# Substitutions in an antibody Fv against MoaD

The target is molybdenum cofactor biosynthesis protein MoaD from Halorhodospira halochloris: MSTTKEHIAVYIEFFGAFREYGTGVELSLESGCRAEQVKLALESTIGSGAANLLTHSVLADEEQILGPDWQLDKPAHLAILPPVSGG

The starting Fv, numbered sequentially along each chain: VH: EVQLQQSGAELVRPGSSVKISCKGSGYTRPLAVVNWVKQRPGQGLEWIGQIFVTYGIANYNGKFKGKATLTADKSSSTAYMQLSSLTSEDSAVYFCASRPFEQFGYLGFWGQGTSVTVSS VL: DIVLTQSPASLTVSLGQRATISCRASESLSSSGGSGLHWYQQKPGQPPKLLIYRASNLASGIPARFSGSGSRTDFTLTINPVEADDVATYYCQQSSRGLMTFGGGTKLEIK

Predicted complex (target, then binder):
């Protein structure tokens, strides 16, 4: 069996402090990536200056924050949400 | 079909504040990201900011930081914009506009506009 | 900030003719990540209405006589044939790099 690595499109829309890096970014990531791996790929794309911000940030979809069991298995549109109090 | 209903026209004095509402209807999809746009008479469109209603997180055009405050009530599908320390330069029509989360970058649904007149 | 420059500022055409409106971005607009150039129509007393999204996609309910083209920095809205209902101001818009900005508008009139 060939281990052909399937890549899946992930769009990450930027909110809060992330808006200084733009509106969002499209990533091409291996199937099975977890949220933490997506955040690492995002850091590679927007630069290591965002490392501390990303550490304290969460990925979410329209309805809920992605948990540790989430895996990339189909094209996704996600938000990166910085640590904010309310509002 | 999503419809955005804005609160009515406001006539206010300089130095005061005003709060404009934008309520979504057609509840098949929640109001996800609501944008606010300013248009002064005879002039073009200027983006004020946006709010992700689900999480209450707002982004602002730096020109409007300190002038505009965006909030939302997820349960009622209503977004709000408060304008503070009003001057005659704040006299304009203010639109809310939204999109489904997946249709980012452009604005498919628009409210009817709320006229704010600041009389000296 | 990305500046969008529309030309012309005002355009007068005859019914049935072709109208062409240009929008130039001060830096390249990548289509990656859902960015791009979008077009709106606004009639007096009304909110803007989405016509074209991501350069060339026709919005729901918009007649096929509206079309969009272009990439990177140069984009065009075409109305062919122009009808009386098309008297309006047209705006281009982008949301790349953290700010949503609009072009200055192009007023379409019919002679």

All structures and binding outcomes here are computed predictions, not measurements.

## Heavy-chain R99L + F104Y with light-chain G98H

How do these substitutions alter the interaction with MoaD?

The predicted interaction is greatly diminished, so the starting design remains the reference, the best design so far. There, heavy-chain Arg99 forms a salt bridge with target Glu13, heavy-chain Phe104 rests against target Tyr11 and His77, and the light-chain Gly98 backbone hydrogen-bonds to target Arg19. The variant cannot be placed reliably, leaving the cause open.

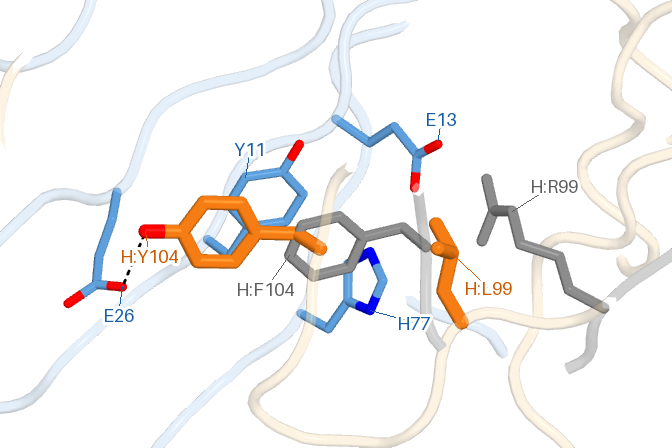
Heavy-chain F104Y + R99L, with old side chains gray, new ones orange, and target Tyr11, Glu13, Glu26 and His77 blue. These views use one predicted model apiece and draw its polar contacts as dashes; a bond that most other predictions lack is treated as absent in the text.

## Heavy-chain T54R

What would you expect from T54R?

Expect stronger binding, probably. Heavy-chain Thr54 hydrogen-bonds to the backbone of target Glu62. Arginine keeps that bond and also reaches target Glu63, adding packing, a backbone hydrogen bond and a salt bridge. A long, positive side chain appears to suit this acidic loop, although heavy-chain Ala32 loses contact with target Glu62. This variant becomes the reference.

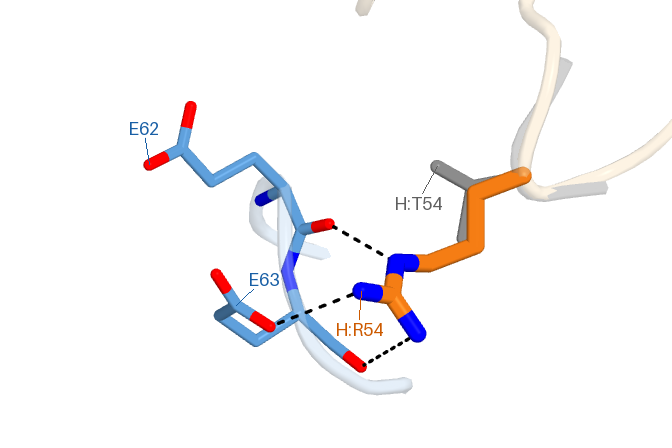
Heavy-chain T54R beside target Glu62 and Glu63.

## Heavy-chain Q50V

Is Q50V better than the reference, worse, or the same?

Far worse, by prediction. Heavy-chain Gln50 only grazes target Phe15 and Arg19, and valine grazes Arg19 alone. Elsewhere, heavy-chain Arg54 loses its salt bridge to target Glu63, and heavy-chain Tyr55 its hydrogen bond to the target Gln64 backbone. The glutamine may therefore help position its loop, CDR-H2.

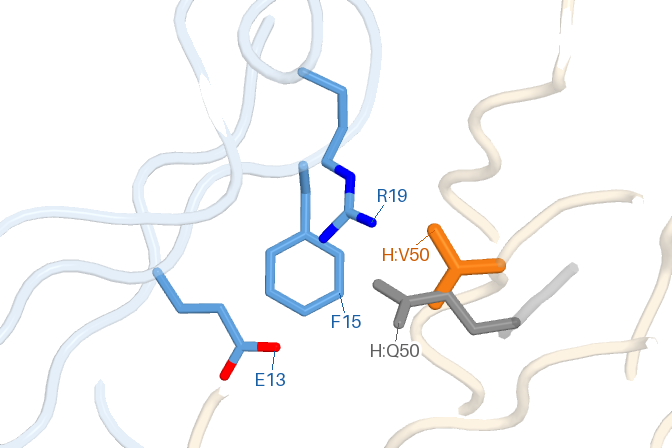
Heavy-chain Q50V near target Glu13, Phe15 and Arg19.

## Heavy-chain R29N + R99Y with light-chain G33H

Are these substitutions harmful or helpful to the complex?

Very harmful in the model, which finds no dependable binding arrangement. Heavy-chain Arg29 and Arg99 give up the charges that pair with target Glu62 and Glu13, respectively, while light-chain Gly33 has no stable contact to lose. Removing positive charge opposite acidic residues is a plausible cause, but no substitution is isolated.

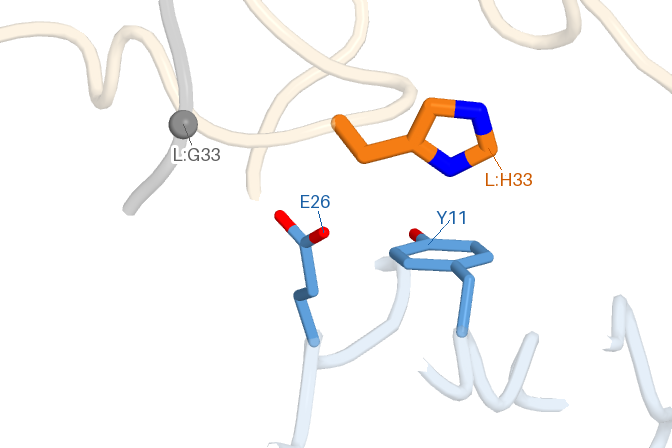
Light-chain G33H, overlaid on the reference pose, near target Tyr11 and Glu26.

## Heavy-chain R99K with light-chain S96T + G98R

How does this combination change the interaction?

The modelled interaction is sharply diminished, with no trustworthy pose. In the reference, light-chain Ser96 brushes target Thr23, and the light-chain Gly98 backbone bonds to target Arg19 and Thr23. Lysine keeps the charge of heavy-chain Arg99 but may not reproduce its geometry against target Glu13. Alternatively, the new light-chain arginine may repel target Arg19.

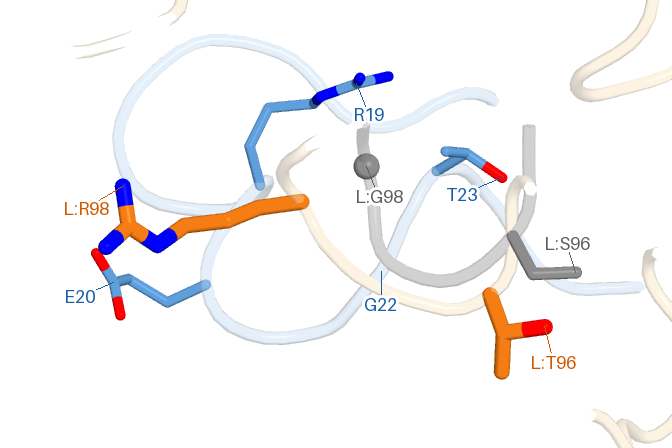
Light-chain G98R + S96T near target Arg19, Glu20, Gly22 and Thr23.

## Heavy-chain R29K + R54G with light-chain S32M

What should happen when these substitutions are applied?

Expect weaker binding. Glycine gives up the hold of heavy-chain Arg54 on target Glu62 and Glu63, a likely cost. Heavy-chain Lys29 pairs with target Glu63 where arginine pairs with Glu62, and light-chain Met32, unlike the serine, reaches target Glu26. Contacts from heavy-chain Val33 to target Phe15 and light-chain Ser95 to target Thr23 also disappear.

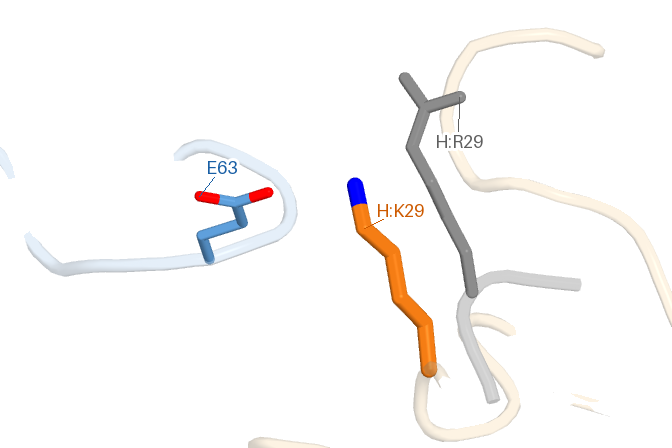
Heavy-chain R29K beside target Glu63, with the reference overlaid on the new pose.

## Heavy-chain R29K

Is R29K alone better, worse, or the same?

About the same in predicted binding, so the reference keeps arginine. Lysine trades packing and a salt bridge with target Glu62 for a salt bridge with Glu63, apparently an even exchange. This points to heavy-chain R54G or light-chain S32M as the previous trial's problem.

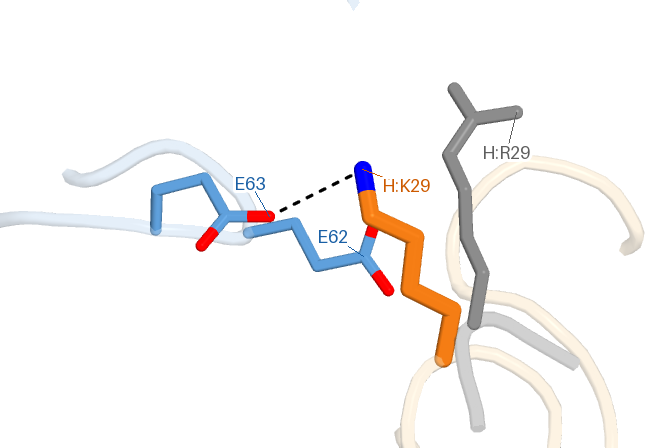
Heavy-chain R29K beside target Glu62 and Glu63.

## Heavy-chain F101L with light-chain S32D + S95K

Does this set help or harm the complex?

It is predicted to harm it badly. In the reference, heavy-chain Phe101 nestles among target Phe15, Asp61, Glu62, His77, Leu78 and Ala79. The light-chain Ser95 backbone bonds to target Thr23, while light-chain Ser32 makes no lasting contact. Without a credible pose for the variant, the contacts cannot assign blame.

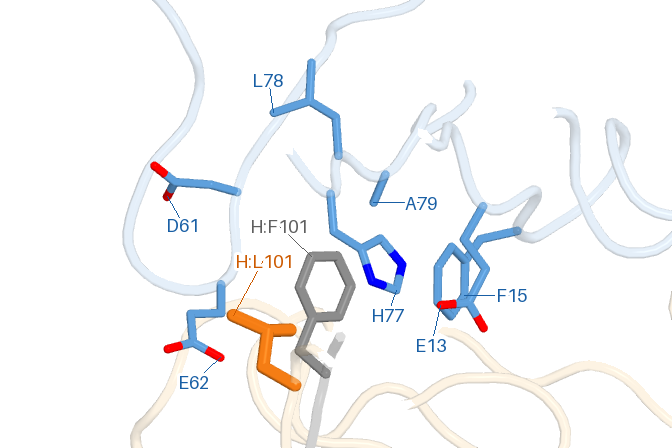
Heavy-chain F101L, overlaid on the reference pose, among target Phe15, Glu62, His77 and Ala79.

## Heavy-chain F101Y

How does F101Y alter the interaction?

The computed interaction is greatly diminished, and the binder's placement becomes uncertain. Tyrosine adds only a hydroxyl to the ring lying against target Phe15, Leu78, Ala79 and their neighbours. That site may lack either the room or a hydrogen-bond partner for it.

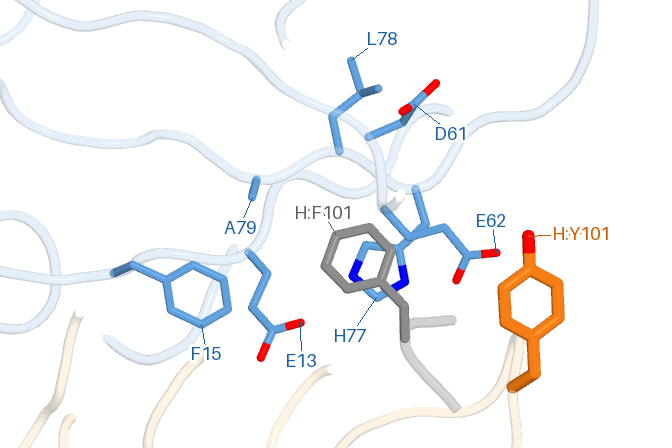
Heavy-chain F101Y, overlaid on the reference pose, among target Phe15, His77, Leu78 and Ala79.

## Heavy-chain T28N + V33I + F101L

What would you expect from these substitutions together?

Expect stronger binding, and all three enter the reference. Compared with phenylalanine, heavy-chain Leu101 leaves target Phe15 and Ala79, touches Glu13, and hydrogen-bonds through its own backbone to Glu62. Heavy-chain Ile33 meets target Phe15 as valine does, and heavy-chain position 28 stays unengaged.

Heavy-chain Gln50 gains a hydrogen bond to target Glu13 and heavy-chain Ala32 returns to target Glu62, while heavy-chain Phe104 leaves target Tyr11 and His77. A smaller leucine and larger isoleucine may repack well together, but the credit is shared.

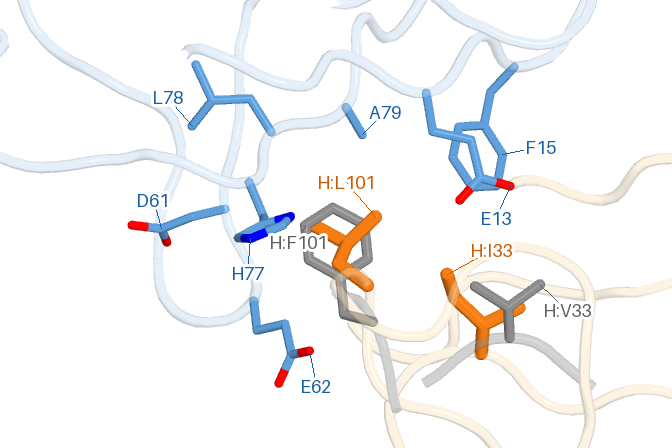
Heavy-chain F101L + V33I among target Glu13, Phe15, Glu62 and His77.

## Heavy-chain N59E + L101M + E102R

Is this variant better than the reference, worse, or the same?

Worse, as modelled. Heavy-chain Glu59 keeps the asparagine's bond to the target Gly16 backbone but loses its packing against Phe15 and Arg19. Heavy-chain Met101 exchanges target Glu13 for Ala79 and adds a backbone bond to target His77. Heavy-chain Arg102 removes a negative charge near target Glu62 but only skims His77. Lost contacts from heavy-chain Gln50 to target Glu13 and heavy-chain Phe52 to target Ala79 may help tip the balance.

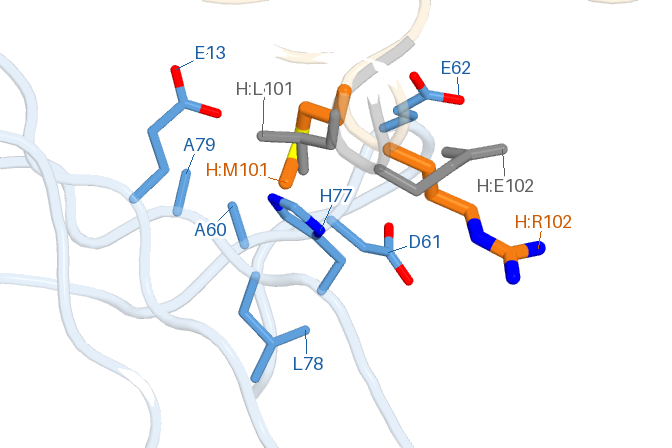
Heavy-chain L101M + E102R near target Glu13, Glu62, His77 and Ala79.

## Heavy-chain N59F + L101Y + E102H with light-chain G98S

Is this combination harmful or helpful?

Severely harmful, by prediction, with no reliable pose. Phenylalanine cannot make the side-chain hydrogen bond of heavy-chain Asn59 to target Gly16, and tyrosine may again fit poorly at heavy-chain position 101. The contacts of heavy-chain Glu102 with target His77 and light-chain Gly98 with target Arg19 are also at stake.

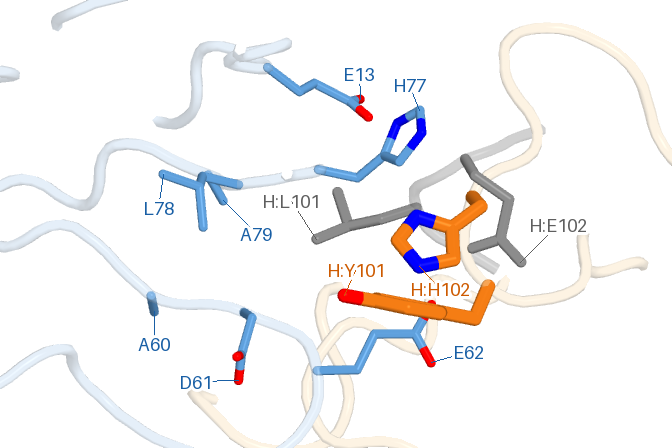
Heavy-chain L101Y + E102H, overlaid on the reference pose, near target Asp61, Glu62 and His77.

## Heavy-chain P100H + L101Y + E102L

How do these adjacent substitutions alter the interaction?

The predicted interaction is much diminished, and the pose shifts. Heavy-chain His100 loses the proline's faint touch on target Glu62. Heavy-chain Tyr101 contacts only that glutamate, while heavy-chain Leu102 takes over the patch around target His77, Leu78 and Ala79, suggesting it accepts leucine more readily than tyrosine. Heavy-chain Arg29 gains salt bridges to target Glu62 and Glu63, but heavy-chain Ala32, Ile33 and Arg54 lose packing.

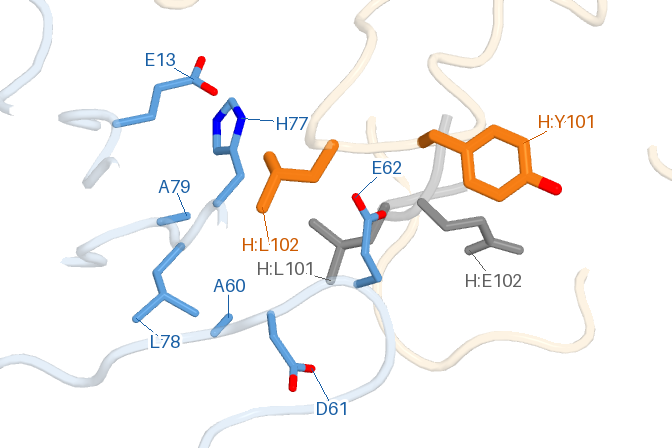
Heavy-chain E102L + L101Y near target Glu62, His77 and Ala79, with the reference overlaid on the new pose.

## Heavy-chain Y55L + I57L + R99Y

What would you expect this variant to do?

Expect far weaker binding, with no convincing placement. In the reference, heavy-chain Tyr55 lies against target Ala60 and Leu81 and hydrogen-bonds to the Asp61 and Gln64 backbones, which a leucine side chain cannot do. Heavy-chain Ile57 covers target Phe15 and Leu81. Removing the salt bridge from heavy-chain Arg99 to target Glu13 may compound the damage.

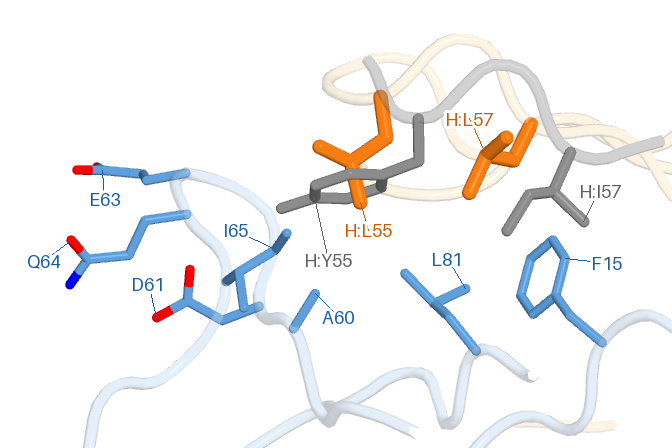
Heavy-chain Y55L + I57L near target Phe15, Ala60, Asp61, Gln64 and Leu81.

## Heavy-chain F104L

Is F104L better, worse, or the same?

Worse, in the prediction. Heavy-chain Phe104 leans on target Glu13 and Thr23, whereas leucine meets Glu13 and Val25. Despite gains elsewhere, including light-chain Met100 against target Thr23, heavy-chain Leu101 loses its packing with target Asp61 and its backbone bond to Glu62. The aromatic ring may help hold CDR-H3 in shape.

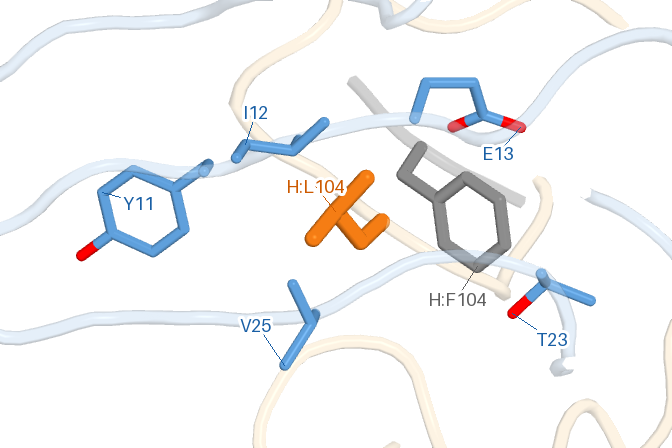
Heavy-chain F104L near target Tyr11, Glu13, Thr23 and Val25.

## Heavy-chain L31G + Q103S with light-chain G98D + L99P

Are these substitutions harmful or helpful?

Helpful, as computed, and all join the reference. Where light-chain Gly98 offers target Arg19 a backbone hydrogen bond, aspartate forms a salt bridge and packs against both Arg19 and Thr23. Heavy-chain Glu102 also no longer sits close to the like-charged target Glu62. The other substituted positions make no stable target contact before or after. The new charge pair is the most visible explanation, though altered loop shapes could contribute.

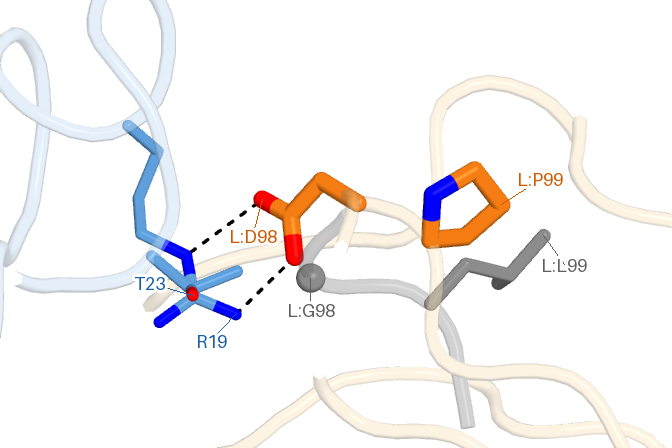
Light-chain G98D + L99P beside target Arg19 and Thr23.

## Heavy-chain R54H + N59W + R99N with light-chain G33V

How does this set alter the interaction?

The modelled interaction is greatly diminished, and the binder shifts. Heavy-chain His54 and Asn99 lack the arginines' salt bridges to target Glu63 and Glu13. Heavy-chain Trp59 presses against target Phe15, Gly16 and Pro82 without the asparagine's bonds to the target backbone. Light-chain Val33 swaps a backbone bond to target Glu26 for contact with Val25. New packing seems a poor replacement for these polar interactions.

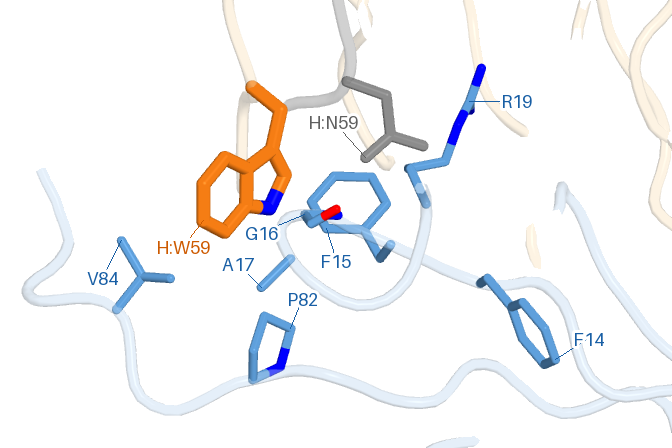
Heavy-chain N59W near target Phe15, Gly16, Arg19 and Pro82.

## The resulting design

The best design is predicted to bind far better than the start. It carries heavy-chain T28N + L31G + V33I + T54R + F101L + Q103S and light-chain G98D + L99P: VH: EVQLQQSGAELVRPGSSVKISCKGSGYNRPGAIVNWVKQRPGQGLEWIGQIFVRYGIANYNGKFKGKATLTADKSSSTAYMQLSSLTSEDSAVYFCASRPLESFGYLGFWGQGTSVTVSS VL: DIVLTQSPASLTVSLGQRATISCRASESLSSSGGSGLHWYQQKPGQPPKLLIYRASNLASGIPARFSGSGSRTDFTLTINPVEADDVATYYCQQSSRDPMTFGGGTKLEIK

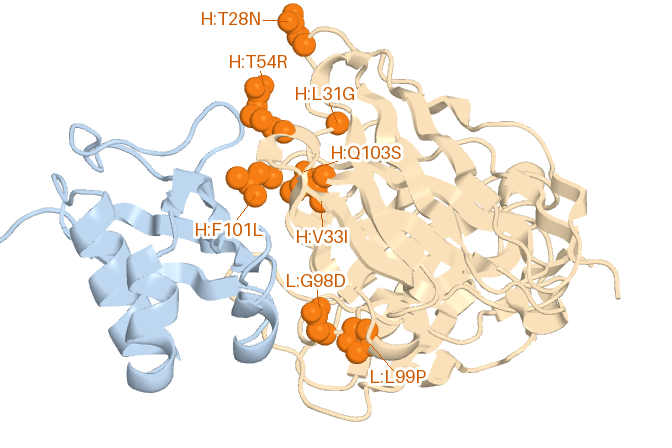
The final complex, with the target pale blue, the binder pale orange, and side chains that differ from the start as orange spheres.

## What does MoaD want from a binder?

The predictions favor complementary charges: heavy-chain Arg54 against target Glu63, heavy-chain Arg99 against target Glu13, and light-chain Asp98 against target Arg19. Every variant replacing heavy-chain Arg99 fares far worse, although that position never changes alone.

They also favor hydrophobic side chains, with heavy-chain Ile33, Phe52 and Ile57 around target Phe15, heavy-chain Leu101 beside target His77 and Leu78, and heavy-chain Phe104 over target Glu13 and Thr23. Heavy-chain Tyr55 and Asn59 supply hydrogen bonds to the target backbone, and heavy-chain Gln50 bonds to target Glu13.

Single substitutions argue against tyrosine at heavy-chain position 101, valine at 50 and leucine at 104. Combined ones suggest, less firmly, avoiding changes that give up salt bridges or backbone hydrogen bonds for extra bulk.